Student: The target is acyl-[acyl-carrier-protein]--UDP-N-acetylglucosamine O-acyltransferase, possibly just one domain of it: MGNDNWIMAYVHIAHDCQVGNNTIFANNTTLGGHVEVGDNVIFGGFSGAHQFCKIGAHSFLGMYSGVARDLPPYVIVMGQPAEPRGINPLGFKKKRFLKGSNKEH

The starting binder is an antibody Fv: VH: EVQLVESGGGLIQPGGSLRLSCSASEFTFSDYFMTWVRQAPGKGLEWVSIIVGDGTTIYADSVKGRFSISRDDSRNTLYLQMNSLRAEDTAVYYCARLGYEFPDPGISFYLDIWGQGTMVTVSS VL: QSALTQPPSASGSPGQSVTISCTGTRSNIGALIGASWYQQHPGKAPKLIISENSKRPSGVPARFSGSKSGNRASLTVSGLQTEDEADYYCSSLDVNTFRTVFGTGTKVTVL

Structure prediction before any mutation:
Amino acid sequence: MGNDNWIMAYVHIAHDCQVGNNTIFANNTTLGGHVEVGDNVIFGGFSGAHQFCKIGAHSFLGMYSGVARDLPPYVIVMGQPAEPRGINPLGFKKKRFLKGSNKEH
Amino acid sequence: EVQLVESGGGLIQPGGSLRLSCSASEFTFSDYFMTWVRQAPGKGLEWVSIIVGDGTTIYADSVKGRFSISRDDSRNTLYLQMNSLRAEDTAVYYCARLGYEFPDPGISFYLDIWGQGTMVTVSS
Amino acid sequence: QSALTQPPSASGSPGQSVTISCTGTRSNIGALIGASWYQQHPGKAPKLIISENSKRPSGVPARFSGSKSGNRASLTVSGLQTEDEADYYCSSLDVNTFRTVFGTGTKVTVL
Repeated sequence: MGNDNWIMAYVHIAHDCQVGNNTIFANNTTLGGHVEVGDNVIFGGFSGAHQFCKIGAHSFLGMYSGVARDLPPYVIVMGQPAEPRGINPLGFKKKRFLKGSNKEH
Repeated sequence: EVQLVESGGGLIQPGGSLRLSCSASEFTFSDYFMTWVRQAPGKGLEWVSIIVGDGTTIYADSVKGRFSISRDDSRNTLYLQMNSLRAEDTAVYYCARLGYEFPDPGISFYLDIWGQGTMVTVSS
Repeated sequence: QSALTQPPSASGSPGQSVTISCTGTRSNIGALIGASWYQQHPGKAPKLIISENSKRPSGVPARFSGSKSGNRASLTVSGLQTEDEADYYCSSLDVNTFRTVFGTGTKVTVL
């Protein structure tokens, strides 16, 4: 578990998970085992990730979103099963953070 | 220039229906989440609905079950179907484009482009 | 329930500074969801003046500045001018529900 994480009520983080820095787990968020969570990820209420998923940095999981696959960084996912929405499949093109610096742009 | 133009407002009796349209120009409409915001006379801003991506919709409790947001990306147009209208639905209705950024730390959402609004009056 | 709290009014003389507070909860501003600020003149649409807590869009004068600490965001209008007389709204998003929330609004009067 990294630094500056905010874990709200009834959050379950299963065994062998790796959680980065500056993450937020809203109420009733659930991770399966061996989940990797990047920095700055936000889990909305009742969201979760299936075991062995890798959640890219800066991703936002909307309320009730359950992911069963790896997420790239800088996506917003919604629904059951959770799907990238809007410009999130294009987020890499609009964000310069992916070029090795979180301090730029 | 990037623009949003609402239309379809007017005077309607309680229980009636009205469909608002919002035409977008000068940006790639399909790339953006779209929002309806309303403002009753003399009151503050009230979020109404958002359409996220190709069909995920979220509504304020005050309109859920009566209003339906939709979009037609081939026409660059956002819609709000309003059914079972009530006097408290009287307001100026704005469409707005939702942008977002990923500051470090956190995430930020903002409405960067607004239309000029269309007035809906629900009165006997 | 979830409206962000703003003072109903604020005032200053030309050239002075006015600061408007916007208090949210742990599920919106407190959840590292950036605040945005909108200016609205009478009869006009709102206009974005601050995003990402403190960023000004192109064309917004430098006298508008914003900040955030904890559950509170602040908008400061320095060098107050008569055209700054307007209503100001903050906004954020609830992390649990993905619903946009607006502040209650602040009328700024230039004396």

How does it sit on the target?

Tutor: It has no reliable placement. Every structure and binding outcome here comes from prediction rather than experiment. Residues are numbered sequentially along each chain, with the binder's marked VH or VL. The parent is the best design so far.

Student: Does VH Thr56→Ile weaken binding?

Tutor: No, it strengthens predicted binding, and the variant becomes the parent. The Fv now settles into place, with this CDR-H2 isoleucine grazing target Met78, Gly79 and Arg85. A nonpolar side chain plausibly suits the methionine better than threonine's hydroxyl does.

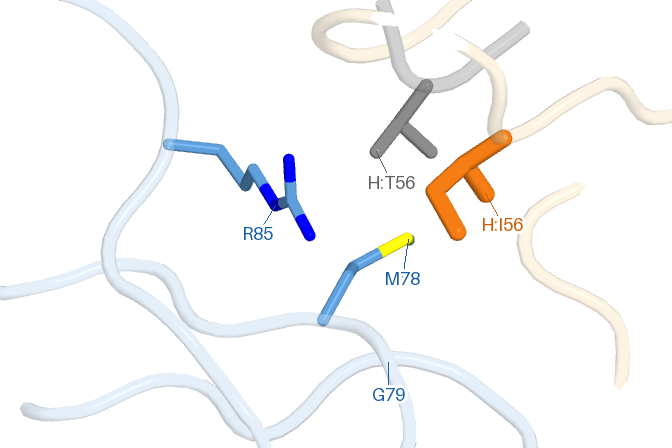
VH Thr56→Ile, with the old side chain gray, the new one orange, and target Met78, Gly79 and Arg85 blue. Only one of the repeated predictions is pictured each time, with dashes for its possible hydrogen bonds; the discussion ignores those that don't recur across predictions.

Student: Following VH Tyr100→Lys, how does the binder compare with the parent?

Tutor: It is predicted to bind far worse. In CDR-H3, the tyrosine rests against target Ile76, Gly86 and Ile87 and hydrogen-bonds to the Ile87 backbone. With lysine, no dependable pose remains. A flexible, charged chain is probably a poor substitute for a ring among isoleucines.

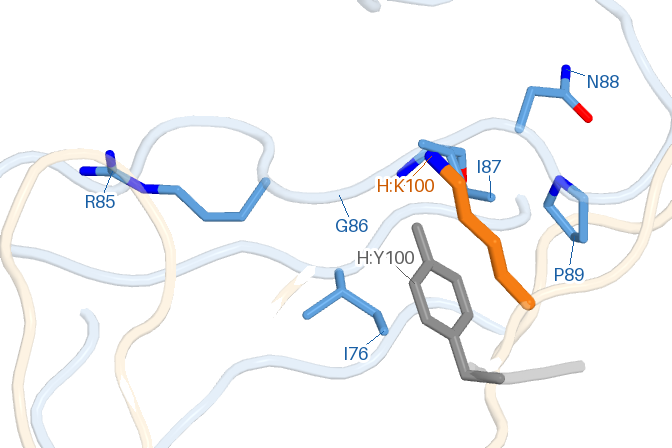
VH Tyr100→Lys laid onto the parent's pose, beside target Ile76, Gly86 and Ile87.

Student: True or false: VH Pro105→Asp would outperform the parent.

Tutor: False, the predictions roughly tie, so the parent stays. This CDR-H3 proline brushes target Asn40, while aspartate also brushes Asn22 and His58. VL gains some packing, but VH Tyr100 loses its hydrogen bond to target Ile87, so gains and losses may cancel.

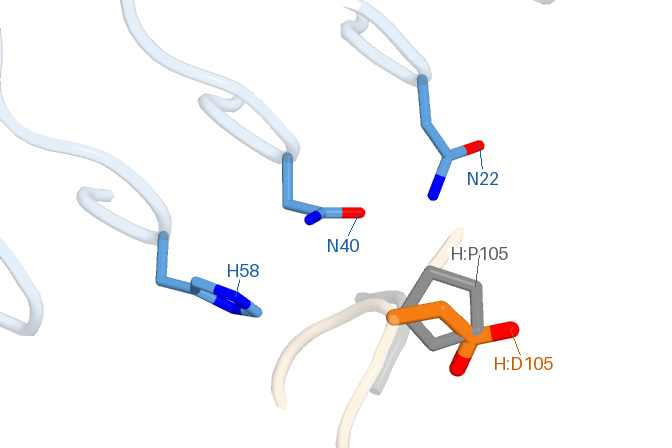
VH Pro105→Asp near target Asn22, Asn40 and His58.

Student: I would like to know how VH Gly55→Arg compares in affinity.

Tutor: It is expected to fall short of the parent. Neither residue at this CDR-H2 position keeps a steady hold on the target, so contacts don't explain the drop.

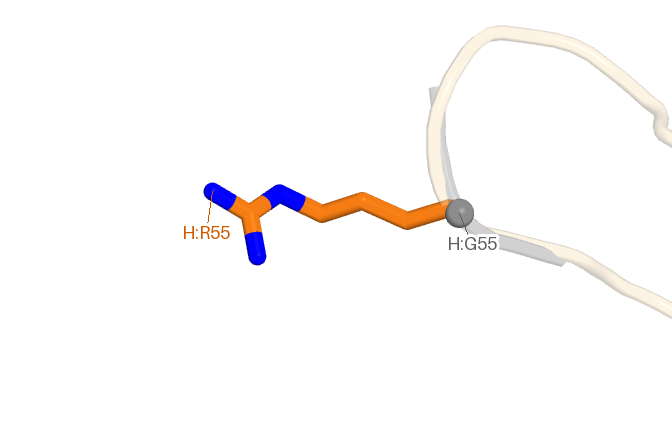
VH Gly55→Arg, with no target residue close enough to draw.

Student: Rate VL Asn96→Gln: helps, hurts, or neutral?

Tutor: Neutral in the prediction, so the parent stands. In CDR-L3, both amides touch target Asn27 and hydrogen-bond to its backbone, and both residues make a backbone bond with target Gly45. The longer glutamine adds another bond to Asn27 and packing against target Ala26 and Gly45. Losses elsewhere, including VH Tyr32 against target Ile87, may offset that.

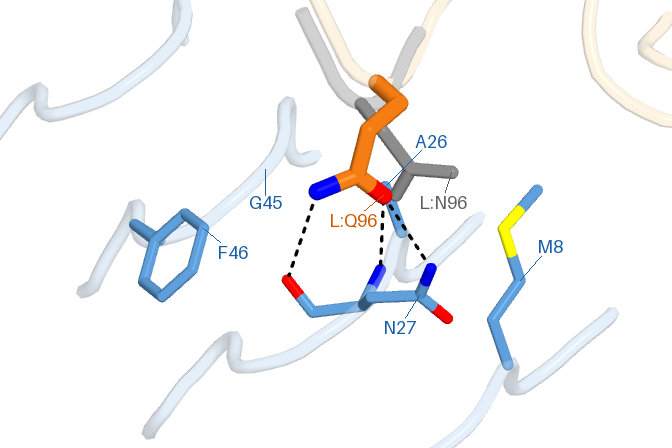
VL Asn96→Gln beside target Ala26, Asn27 and Gly45.

Student: Does combining VH Pro105→Asp with VL Asn96→Gln weaken binding?

Tutor: No, modelled binding improves, and both swaps enter the parent. Where proline only grazes target Asn40, VH Asp105 makes a backbone hydrogen bond to target Asn22. VL Gln96 bonds to the side chain of target Asn27 instead of its backbone and keeps the Gly45 link. Nearby, VL Thr97 and Phe98 pick up target Met63 and Ile76 respectively. Two individually neutral swaps help together, perhaps by seating both loops at once.

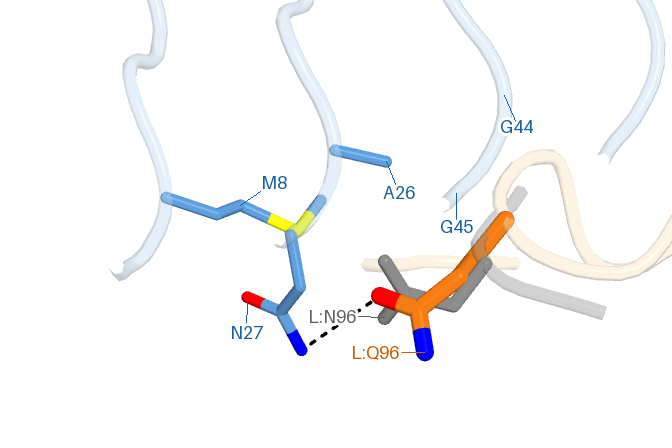
VL Asn96→Gln in the double swap, with target Ala26, Asn27 and Gly45.

Student: After VH Tyr100→Gln and VH Gly106→Gln, how does the binder compare?

Tutor: Its computed binding is far worse. The parent's tyrosine lies against target Ile76 and Ile87, and its glycine, also in CDR-H3, skims target His58. The variant cannot be placed with confidence. Losing the ring is a likely cause, though crowding at the glycine's position could contribute.

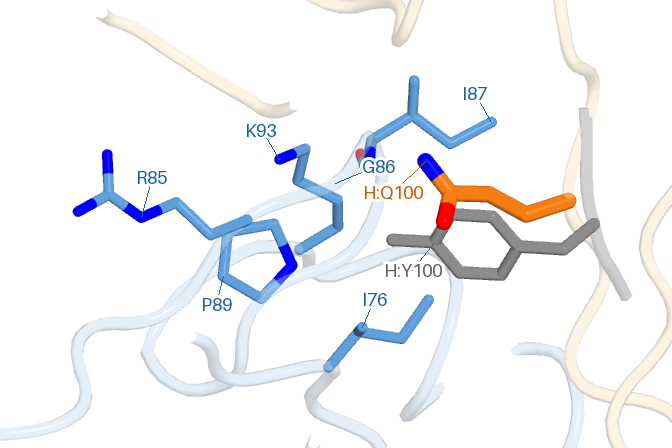
VH Tyr100→Gln near target Ile76, Gly86 and Ile87.

Student: True or false: VH Gly99→Leu would beat the parent.

Tutor: False, it is predicted to underperform. This CDR-H3 glycine has no lasting contact, whereas leucine reaches target Leu90. Other packing appears too, but VL Val95 leaves target Phe60 and VL Gln96 loses its bond to target Asn27. The added bulk may cost more across the interface than it gains locally.

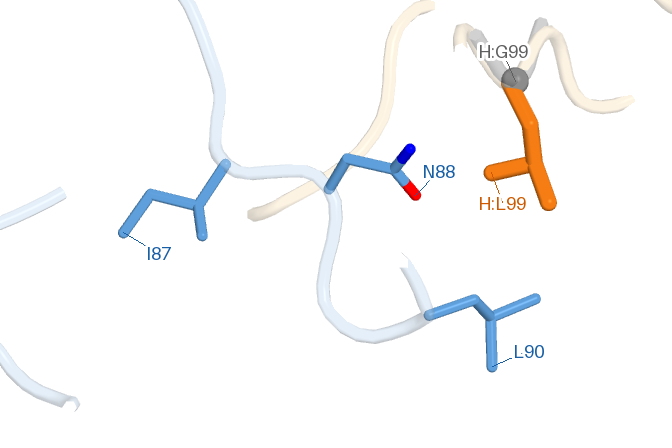
VH Gly99→Leu with target Ile87, Asn88 and Leu90.

Student: How does VH Val52→Gln with VH Gly106→His compare in affinity?

Tutor: It falls far short in the prediction. The CDR-H2 valine normally sits against target Met78, with the glycine just touching target His58, and the variant has no settled pose. A polar amide may suit methionine poorly, or histidine may not fit. This round cannot separate the two.

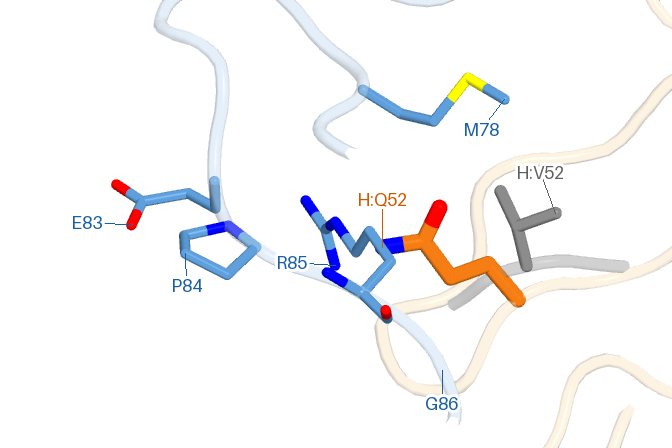
VH Val52→Gln laid onto the parent's pose, near target Met78 and Arg85.

Student: Rate VH Gly99→Val plus VH Ile107→Leu: helps, hurts, or neutral?

Tutor: It hurts predicted binding badly. Valine finds target Lys103, where glycine has no steady partner. Further along CDR-H3, isoleucine touches target Phe60 and Ile76, while leucine touches Phe60 and Ile42. The Fv shifts, and VH Asp31 and Tyr32 lose their links to target Ile87. Either change in shape could be responsible.

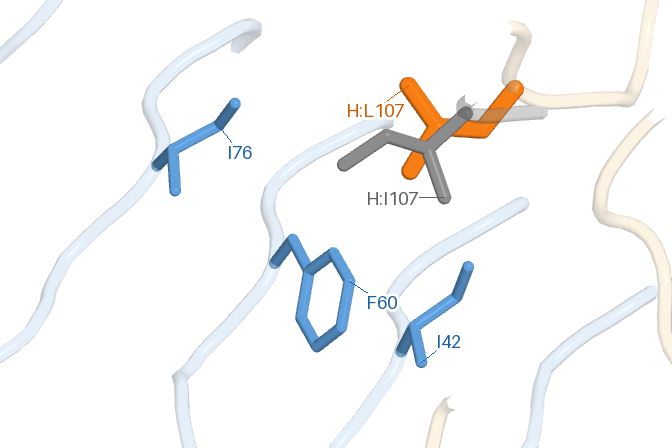
VH Ile107→Leu among target Ile42, Phe60 and Ile76.

Student: Do VH Gly53→Asp, VH Gly99→Leu and VL Glu52→Trp together weaken binding?

Tutor: No, they strengthen computed binding, and all three carry forward. In CDR-H2, glycine only skims target Arg85, but aspartate presses against it and hydrogen-bonds to the target's Gly86 backbone. VH Tyr100 also gains target Gly86 and Asn88. The other two positions, in CDR-H3 and CDR-L2, have no stable contact before or after. An acid beside arginine is an appealing explanation, especially as the leucine alone hurts, but the aspartate's effect is not isolated.

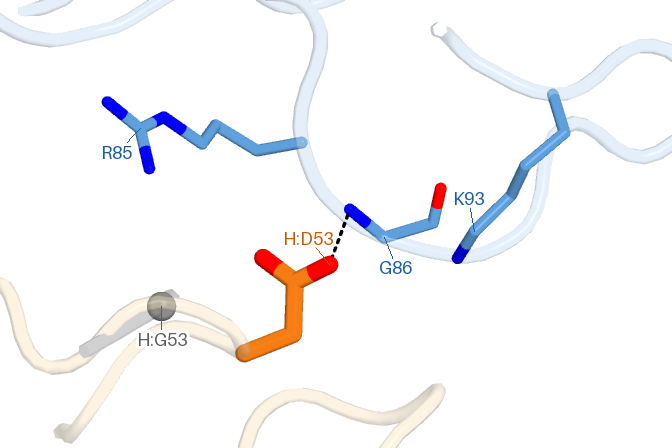
VH Gly53→Asp with target Arg85, Gly86 and Lys93.

Student: Following VH Tyr32→Trp, VL Ala31→Phe and VL Val95→Leu, how does the binder compare?

Tutor: It is expected to bind far worse. In the parent, the CDR-H1 tyrosine meets target Ile87, the CDR-L1 alanine grazes target Ile24, and the CDR-L3 valine meets target Ile42. With all three enlarged, no convincing pose emerges. Overcrowding is plausible, though no single swap can be blamed.

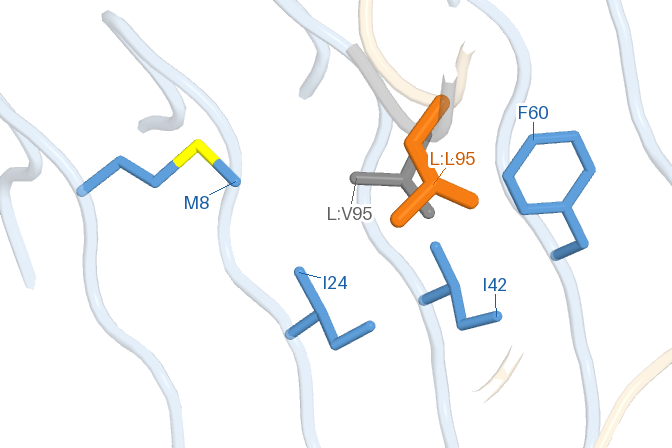
VL Val95→Leu near target Ile24, Ile42 and Phe60.

Student: True or false: VH Tyr100→Lys would outperform the present parent.

Tutor: False, its modelled binding is again far weaker. Here tyrosine covers target Ile76, Gly86, Asn88 and Pro89 and bonds to the backbones of Arg85 and Ile87. Lysine keeps only Ile76. The pose moves, and the salt bridge from VH Asp54 to target Arg85 breaks. The ring's broad surface and those backbone bonds seem hard to replace.

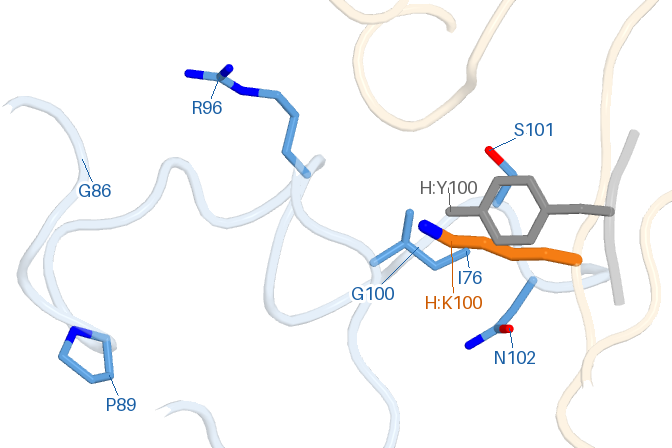
VH Tyr100→Lys with target Ile76, Gly86 and Pro89.

Student: I would like to know how VL Arg26→Met compares in affinity.

Tutor: Its predicted affinity is below the parent's. Both residues lie against target Trp6 from CDR-L1, but neighbouring VL Ser27 loses that contact. The VH Asp53 bond to target Gly86 and the VH Asp54 salt bridge also disappear. Arginine's flat, charged tip may suit the tryptophan ring better, though that is only an inference.

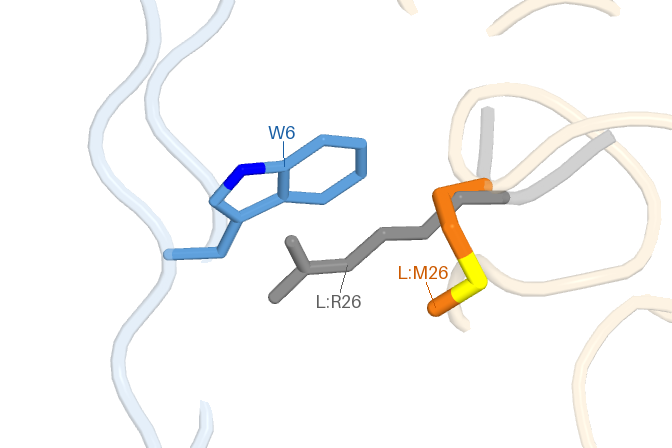
VL Arg26→Met beside target Trp6.

Student: Rate VL Ile29→Arg: helps, hurts, or neutral?

Tutor: It helps predicted binding and joins the parent. Neither residue at this CDR-L1 position touches the target consistently, yet the pose shifts. VH Ile56 gains target Arg85, and VH Asp104 and Asp105 make backbone hydrogen bonds to target Asn40 and Asn22 respectively. The VH Asp53 bond and Asp54 salt bridge vanish, just as in the previous round, so losing them need not be harmful. The contacts don't reveal why arginine causes this rearrangement.

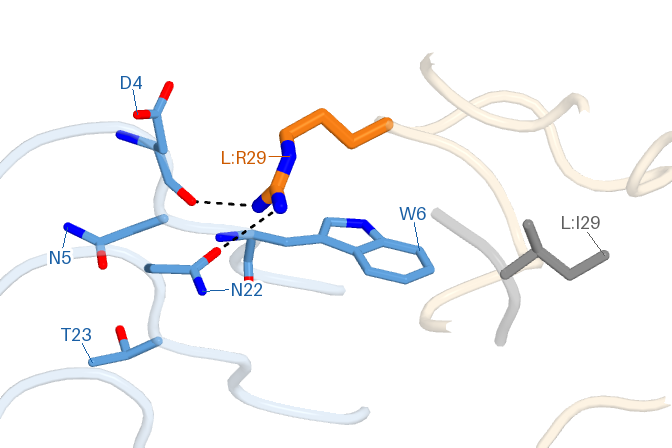
VL Ile29→Arg, with the old binder laid onto the new pose, near target Asp4, Trp6 and Asn22.

Student: Does VH Glu101→Ala weaken binding?

Tutor: No, computed binding looks unaffected, and the parent keeps its glutamate. Neither side chain steadily engages the target from this CDR-H3 position, so the charge seems dispensable. VH Tyr100 gains a contact with target Asn88, without evident benefit.

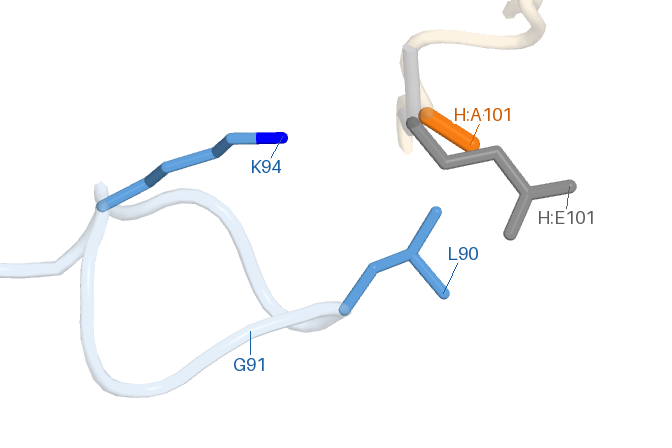
VH Glu101→Ala near target Leu90, Gly91 and Lys94.

Student: Which design comes out best overall?

Tutor: The parent from the VL Ile29→Arg round, which is predicted to bind far better than the start. It carries VH Gly53→Asp, Thr56→Ile, Gly99→Leu and Pro105→Asp, with VL Ile29→Arg, Glu52→Trp and Asn96→Gln.

Its sequence is: VH: EVQLVESGGGLIQPGGSLRLSCSASEFTFSDYFMTWVRQAPGKGLEWVSIIVDDGITIYADSVKGRFSISRDDSRNTLYLQMNSLRAEDTAVYYCARLLYEFPDDGISFYLDIWGQGTMVTVSS VL: QSALTQPPSASGSPGQSVTISCTGTRSNRGALIGASWYQQHPGKAPKLIISWNSKRPSGVPARFSGSKSGNRASLTVSGLQTEDEADYYCSSLDVQTFRTVFGTGTKVTVL

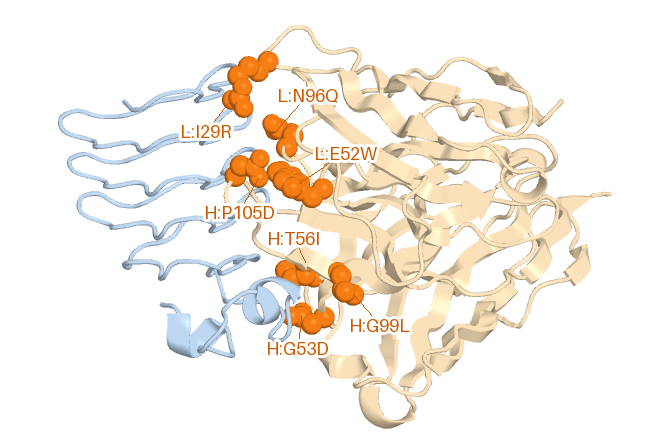
The final complex, with the target pale blue, the binder pale orange, and side chains that differ from the start as orange spheres.

Student: What does this target want from a binder?

Tutor: The predictions favor nonpolar cover over target Ile42, Phe60, Ile76 and Met78. VH Ile107 and Phe109 and VL Leu93, Val95 and Phe98 surround the phenylalanine, while VH Val52 and Ile56 meet the methionine. They also favor tyrosine at VH 100, against target Ile76, and VH Phe102 adds another ring against target His58 and Tyr74.

Around that patch they favor polar partners. VH Asp53 forms a salt bridge with target Arg85, and the backbone of VH 104 to 106 bonds to target Asn40, Asn22 and His58. VL Gln96 holds target Asn27 and Gly45, and helps when paired with VH Asp105.

They argue against lysine at VH 100, arginine at VH 55 and methionine at VL 26. Enlarging VH Gly106 or several packing residues at once looks risky, though that evidence comes only from combined swaps. Bulk at VH 99 depends on the swaps that accompany it, so the predictions favor judging it by the whole interface and avoiding leucine there as a lone change.